# Redesigning a minibinder against a RelE/ParE family toxin

The target was a type II toxin-antitoxin system RelE/ParE family toxin from Sphingomonadaceae.

Target sequence: MIALRFRKEAEADLRDVVSYYRDVAPEVLPRILDDIHHALRRLQDYPQLGAAVEGRSFRRIVTLRYHFKIAYLIEEPFLTVLGIFRYQDRES

Starting binder: MSAIKKLVDFLLEALEKAPPDQKAQVILAGFGLLEVASKAPGKSEEEVEKIEKEYDRQLEELARNFGLESEEFIKLAREFFEEVAKQ

Backbone model:
């Protein structure tokens, strides 16, 4: 199982997601975090699961329940998370 | 105000303070703790007790590994579990 790293931008994205739902719908937050966590675990087992983004070295996966996009790189021995967002693709 | 808001605020502060090489571990440990708690709603009392033991084990591990052994943190994490288990 590949080890995870989070780039600063991805840490900030996660903080933003958590802060937003904490403020507007805290009862949903455990499900949001479970959705993201499940996707990250799948990536640790299957690093190449995400679609390669044309012209870029990074890949992207979409979470099953809330459709968050997780952008990441495979940088052996790590999987580096670049961003976590829902409504807008961001190229890191 | 629910216990989840307070617990989440505490975990986000811990993440900010964590050394760069520990941030992924803090994130994953926090996710794991919340994931275990999310299994409790709708379960029998016997099943909740088993889930609670696993929650307590992960809470202890997180507290020890990341220096989150404050009485306040442990109390909030326990309150959160109890609140979720009643749902």
């Amino acid at each position: 199982m590949i080890a995870l790293r989070f780039r600063k931008e991805a840490e900030a994205d996660l903080r933003d997601v958590v802060s937003y739902y904490r403020d507007v719908a805290p009862e949903v937050l455990p499900r949001i975090l479970d959705d993201i966590h499940h996707a990250l675990r799948r990536l640790q087992d299957y690093p190449q699961l995400g679609a390669a983004v044309e012209g870029r070295s990074f890949r992207r996966i979409v979470t099953l329940r809330y459709h968050f996009k997780i952008a990441y790189l495979i940088e052996e021995p790590f999987l580096t998370v670049l961003g976590i967002f829902r409504y807008q693709d961001r190229e890191s | 105000m629910s216990a989840i808001k307070k617990l989440v605020d505490f975990l986000l502060e811990a993440l900010e303070k964590a050394p760069p090489d520990q941030k992924a571990q803090v994130i994953l440990a926090g996710f794991g703790l919340l994931e275990v708690a999310s299994k409790a709603p709708g379960k029998s009392e016997e099943e909740v007790e088993k889930i609670e033991k696993e929650y307590d084990r992960q809470l202890e591990e997180l507290a020890r590994n990341f220096g989150l052994e404050s009485e306040e943190f442990i109390k909030l994490a326990r309150e959160f579990f109890e609140e979720v288990a009643k749902q």

All structures and binding outcomes here were computed, and none was measured.

## D9Y+I27W

The starting binder served as the first template. Its D9, in helix 1, formed a salt bridge with target R22, and I27, in helix 2, rested against target F6 and L14.

Making both aromatic was predicted to impair binding. The mutant could not be placed reliably, so the cause was uncertain, though losing the charge pair may have contributed.

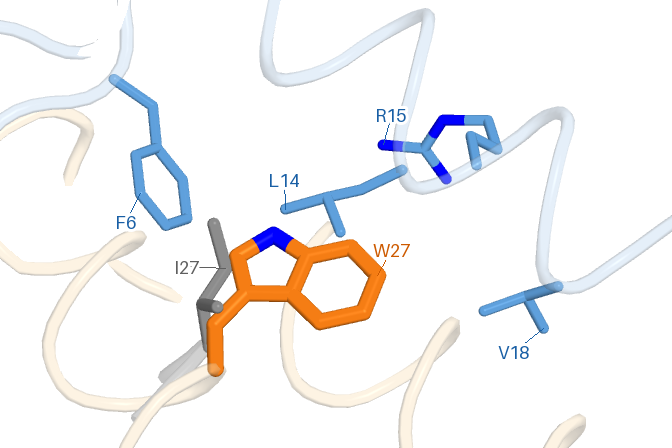
I27W near target F6, L14, R15 and V18, with the old side chain in gray, the new one in orange and target residues in blue. Only one of the repeated predictions is pictured each time, with dashes for its possible hydrogen bonds; the text counts only contacts that most of the models share.

## E16A+L34V

These substitutions shortened binder E16 in helix 1, which grazed target R15, and L34 in helix 2, which lay against target L33.

Predicted binding was essentially unchanged, and the template was kept. No dependable model of the complex emerged to explain this tolerance.

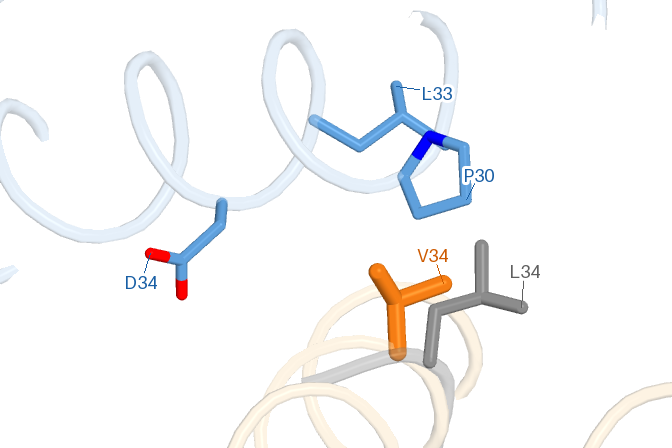
L34V with target P30, L33 and D34.

## L12Y+L28Y+F31Y

Binder L12, in helix 1, touched target R15 and V18. In helix 2, L28 met target L4, while F31 sat among target L14, L33, I36, H37 and L40.

The triple tyrosine mutant scored below the template. Its placement was unclear, but burying hydroxyl groups against a largely nonpolar surface could have been costly.

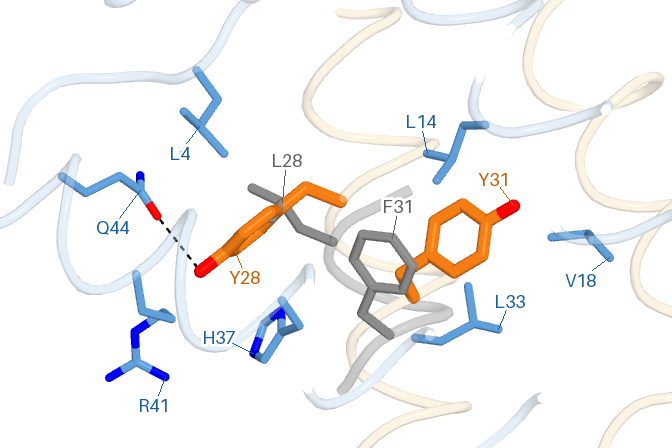
F31Y and L28Y with target residues including L4, L14, L33 and H37.

## L28F+F31N+E35K

All three sites lay in binder helix 2. L28 touched target L4, and F31 occupied the patch around target L14 and L40. E35 made a hydrogen bond to target H37 and a salt bridge with R41, but sat near the target's similarly charged D34.

This mutant was predicted to bind far better and became the template. The binder shifted, and F28 took over contacts with target L14, I36, H37 and L40. N31 touched target L33 and hydrogen-bonded to D34 and the P30 backbone, while K35 formed a salt bridge with target D34.

The combination probably kept an aromatic ring on the hydrophobic patch while giving the nearby acid suitable partners. No single substitution could be given the credit.

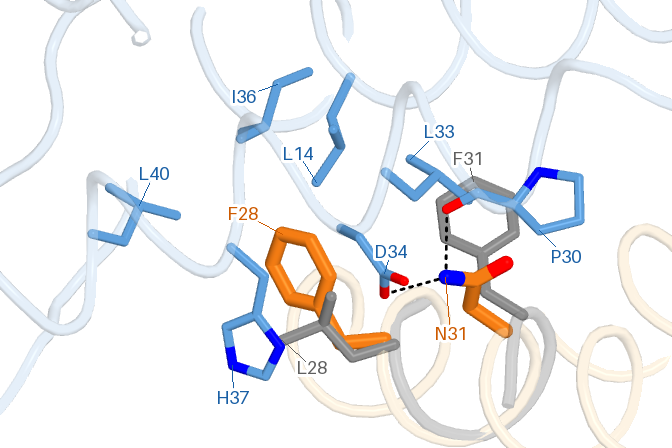
F31N and L28F with target L14, P30, D34, H37 and L40, the old binder laid onto the new pose.

## L34F+V84M

In the new template, binder L34 nestled against target L29 and P30. V84, in helix 4, had no lasting contact with the target.

The pair brought a predicted loss. F34 retained only target P30, M84 stayed off the interface, and binder N31 lost its hydrogen bond to target D34. The larger ring may have disturbed the neighboring polar contacts.

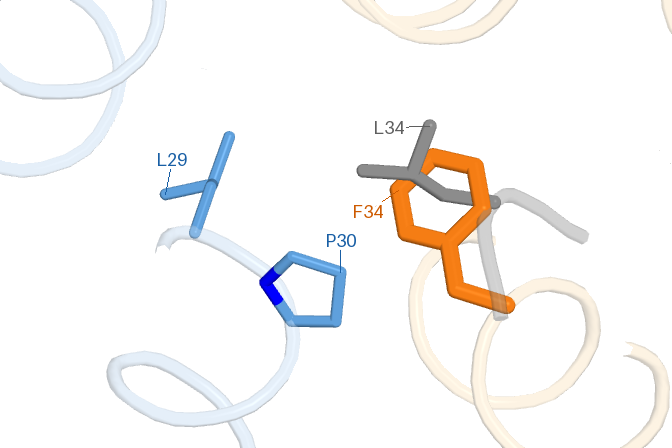
L34F beside target L29 and P30.

## V8A+P41K+V84M

Binder V8, in helix 1, lay against target R22 and L29. Neither the loop residue P41 nor V84 consistently reached the target.

The result was a far poorer predicted binder. A8 kept target R22 but lost L29, suggesting that alanine was too short to fill the space. K41 and M84 made no steady contacts, although they could have affected the fold.

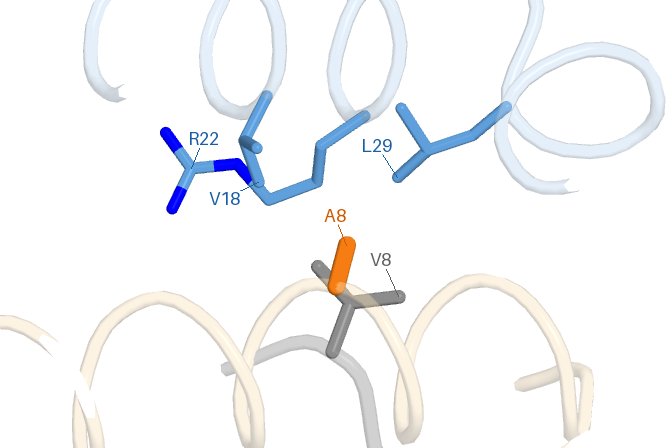
V8A with target V18, R22 and L29.

## L34F+L62F

The substitution at binder L34, the neighbor of target L29 and P30, recurred alongside one at L62, a helix 3 residue without a regular target partner.

This mutant scored far below the template. F34 again lost target L29, and binder F28 lost target L14, while new contacts included a salt bridge from binder K23 to target E11. Both L34F mutants pointed toward leucine fitting better, but neither tested it alone.

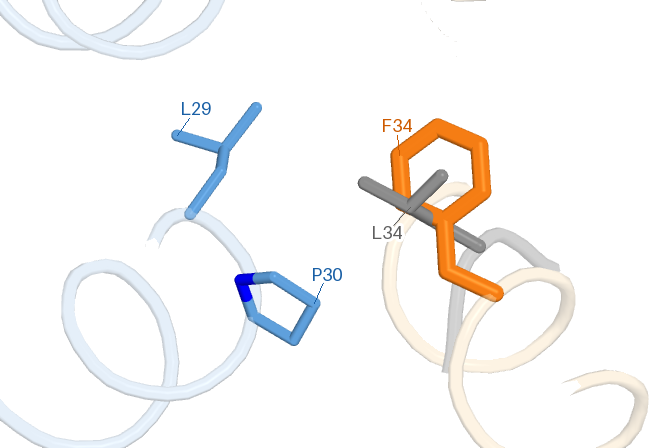
L34F next to target L29 and P30.

## Q58D+L76V

Binder Q58 sat in helix 3 and L76 in helix 4, neither in steady contact with the target.

Together the substitutions were predicted to improve binding, and the mutant became the template. The new residues also stayed off the interface. Elsewhere, binder K23 and A24 gained backbone hydrogen bonds to target E11, binder L15 reached target R15, and binder F28 lost target I36. A subtle adjustment of the helical bundle was plausible, but no direct contact explained the gain.

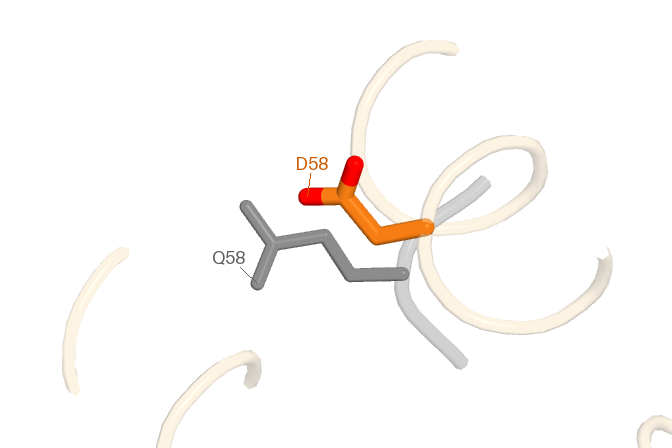
Q58D, with the old binder laid onto the new pose and no target residue near enough to draw.

## I4L+K5I+F66I

Early in binder helix 1, I4 touched target P26 and E27, and K5 lay against target P26 and the similarly charged R22. Binder F66, in helix 3, covered target L4 and F6.

A large predicted loss followed. The binder moved, leaving L4 with only target P26, I5 with only target R22, and I66 with no steady partner. Any relief from removing the positive charge was apparently outweighed by lost packing.

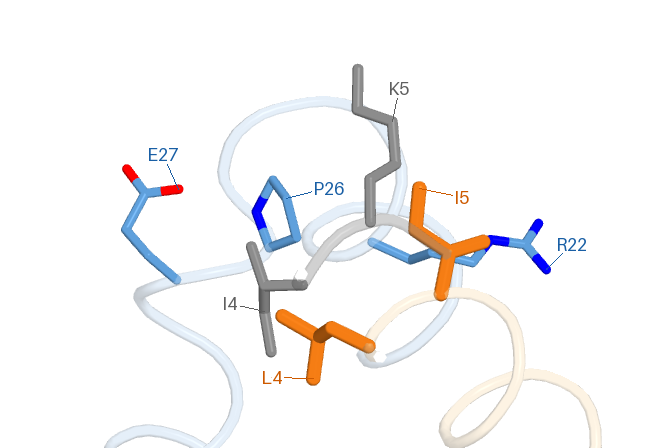
K5I and I4L with target R22, P26 and E27.

## Q22Y+K35Y

Binder Q22, in the loop before helix 2, only brushed target E11. K35 leaned on target P30 and paired with target D34.

The two tyrosines were predicted to impair binding severely. There was no trustworthy pose to inspect, but tyrosine could not have preserved the lysine's salt bridge, a likely part of the cost.

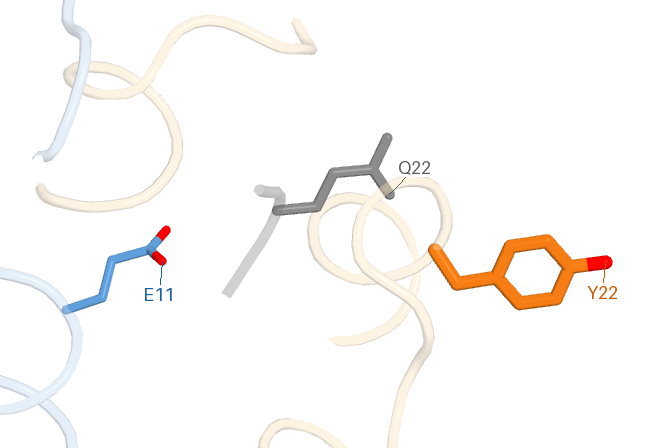
Q22Y near target E11, with the mutant laid onto the template's pose.

## A24L+F66L+G67Y

Binder A24, in helix 2, touched target F6 and made a backbone hydrogen bond to target E11. F66 contacted target L4 and F6, and the loop residue G67 skimmed target A3.

The mutant was predicted to bind far worse. In a shifted pose, L24 met target L4, H37 and L40, while L66 and Y67 had no stable contacts. Extra bulk at position 24 may have displaced the binder, and once more a replacement for F66 failed to hold the target's strand.

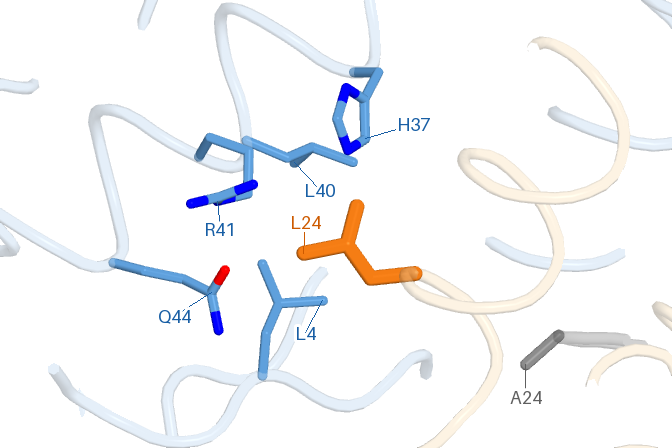
A24L with target L4, H37, L40, R41 and Q44, the old binder laid onto the new pose.

## V8W+D9E+K23N

Binder V8 touched target R22 and L29, and D9 formed a salt bridge with that same arginine. K23, at the start of helix 2, engaged target E11 through packing and a backbone hydrogen bond.

This combination scored far below the template. W8 added target V18 and L33, and N23 hydrogen-bonded to target R15, but E9 touched target R22 without a salt bridge. The bridge between binder E61 and target R41 also disappeared. The wider hydrophobic contact seemingly could not compensate for the lost charge pairs.

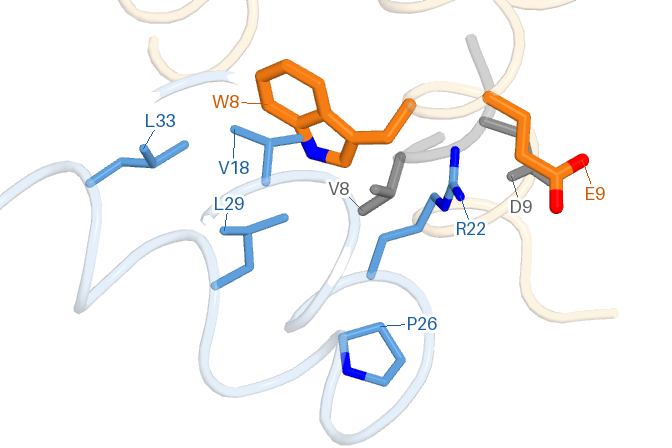
V8W and D9E with target V18, R22, P26, L29 and L33.

## I4F+D21Y+L62K

Binder I4 rested on target P26 and E27. The loop residue D21 made glancing contact with target E11, as L62 now did with target H37.

The predicted loss was large. The binder shifted, with F4 meeting target P26 and P30, Y21 grazing target L4, R5 and F78, and K62 finding no steady partner. Binder K23 and A24 lost their backbone hydrogen bonds to target E11, perhaps because the adjacent loop was disturbed.

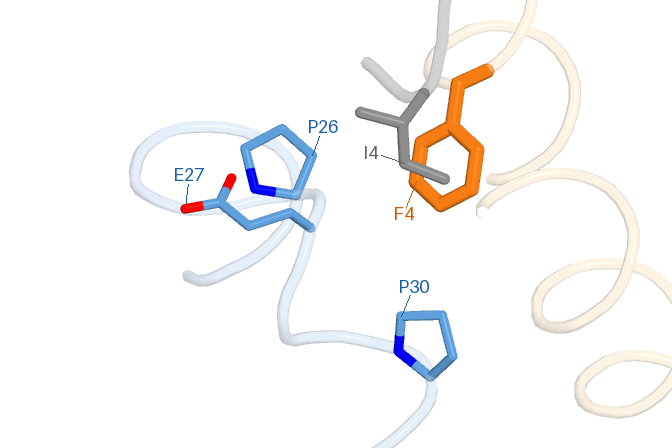
I4F with target P26, E27 and P30.

## F28L+N31G+K35E

Binder F28 sat against target L14, H37 and L40, while N31 and K35 both engaged target P30 and D34. This mutant restored the starting residues at 28 and 35 and put glycine at 31.

It was a much poorer predicted binder, with no reliable placement. It had given up the aromatic ring and the hydrogen-bonding amide, and E35 probably repelled target D34.

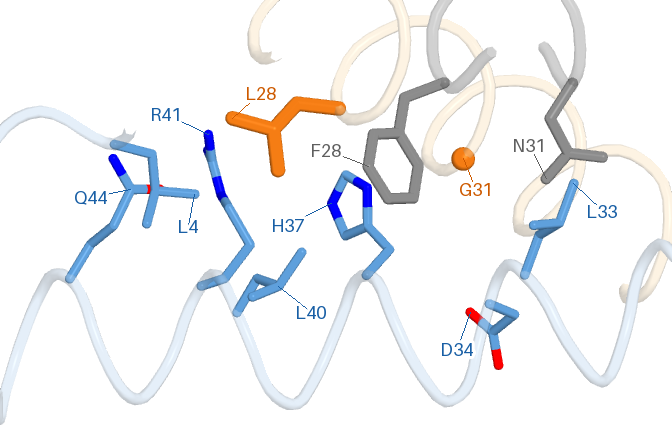
F28L and N31G with target residues including L33, D34, H37 and L40.

## P20H+N31Y

Binder P20, in the first loop, lightly touched target E11. N31 fitted against target P30 and L33, hydrogen-bonding to the proline's backbone and to target D34.

These substitutions were predicted to impair binding greatly, and the complex could not be modelled with confidence. Tyrosine was probably too large to reproduce the asparagine's hydrogen bonds, though removing the loop proline may also have mattered.

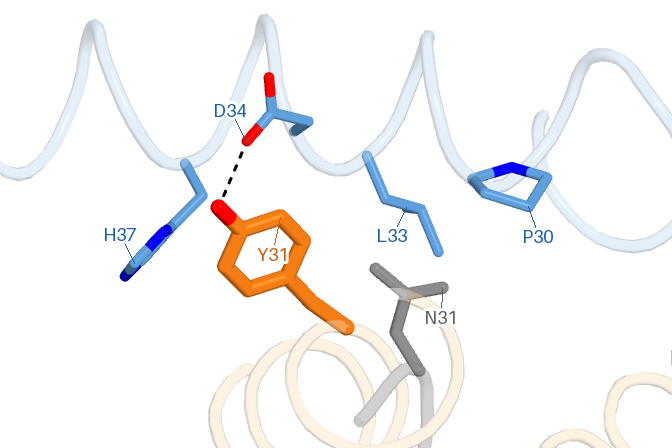
N31Y with target P30, L33, D34 and H37.

## I4M+D9T

Both sites lay in binder helix 1, where I4 contacted target P26 and E27 and D9 paired with target R22.

The mutant was predicted to bind much worse. M4 kept only target P26, and T9 scarcely reached target R22. Farther away, binder N65 lost hydrogen bonds to target H37 and Q44. A neutral threonine could not replace the salt bridge, which may have loosened the wider interface.

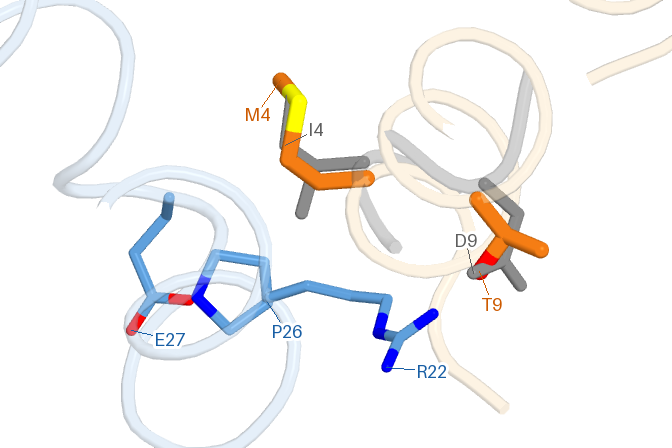
I4M and D9T with target R22, P26 and E27.

## What this target wants from a binder

The best design carried L28F+F31N+E35K+Q58D+L76V. It was predicted to bind far better than the starting binder, with a confidently modelled interface.

Final binder: MSAIKKLVDFLLEALEKAPPDQKAQVIFAGNGLLKVASKAPGKSEEEVEKIEKEYDRDLEELARNFGLESEEFIKVAREFFEEVAKQ

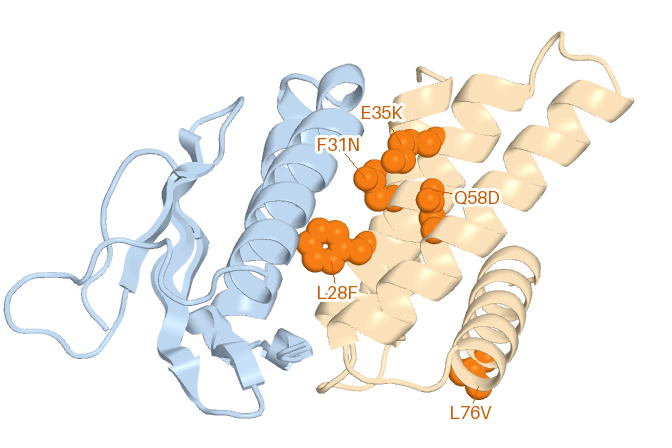
The final complex, with the target in pale blue, the binder in pale orange and side chains that differ from the start as orange spheres.

The predictions favored a binder whose helix 2 matched both the nonpolar and the acidic parts of the site. That meant phenylalanine at 28 for target L14, H37 and L40, a compact hydrogen-bonding residue at 31 for target D34 and the P30 backbone, and a positive charge at 35 for target D34. Nearby, a small A24 met target F6 and E11, and an aliphatic I27 met target L14 and L33.

In binder helix 1, they favored branched hydrophobic residues at 4 and 8, facing target P26 and L29 respectively, and aspartate at 9 for target R22. In helix 3, the aromatic F66 covered target L4 and F6, N65 hydrogen-bonded to target L4, H37 and Q44, and E61 paired with target R41.

The predictions argued against an acid at binder position 35, added bulk at 24, 31 or 34, alanine or tryptophan at 8, and giving up D9 or F66. Because every mutant combined several substitutions, each of these preferences remained an inference.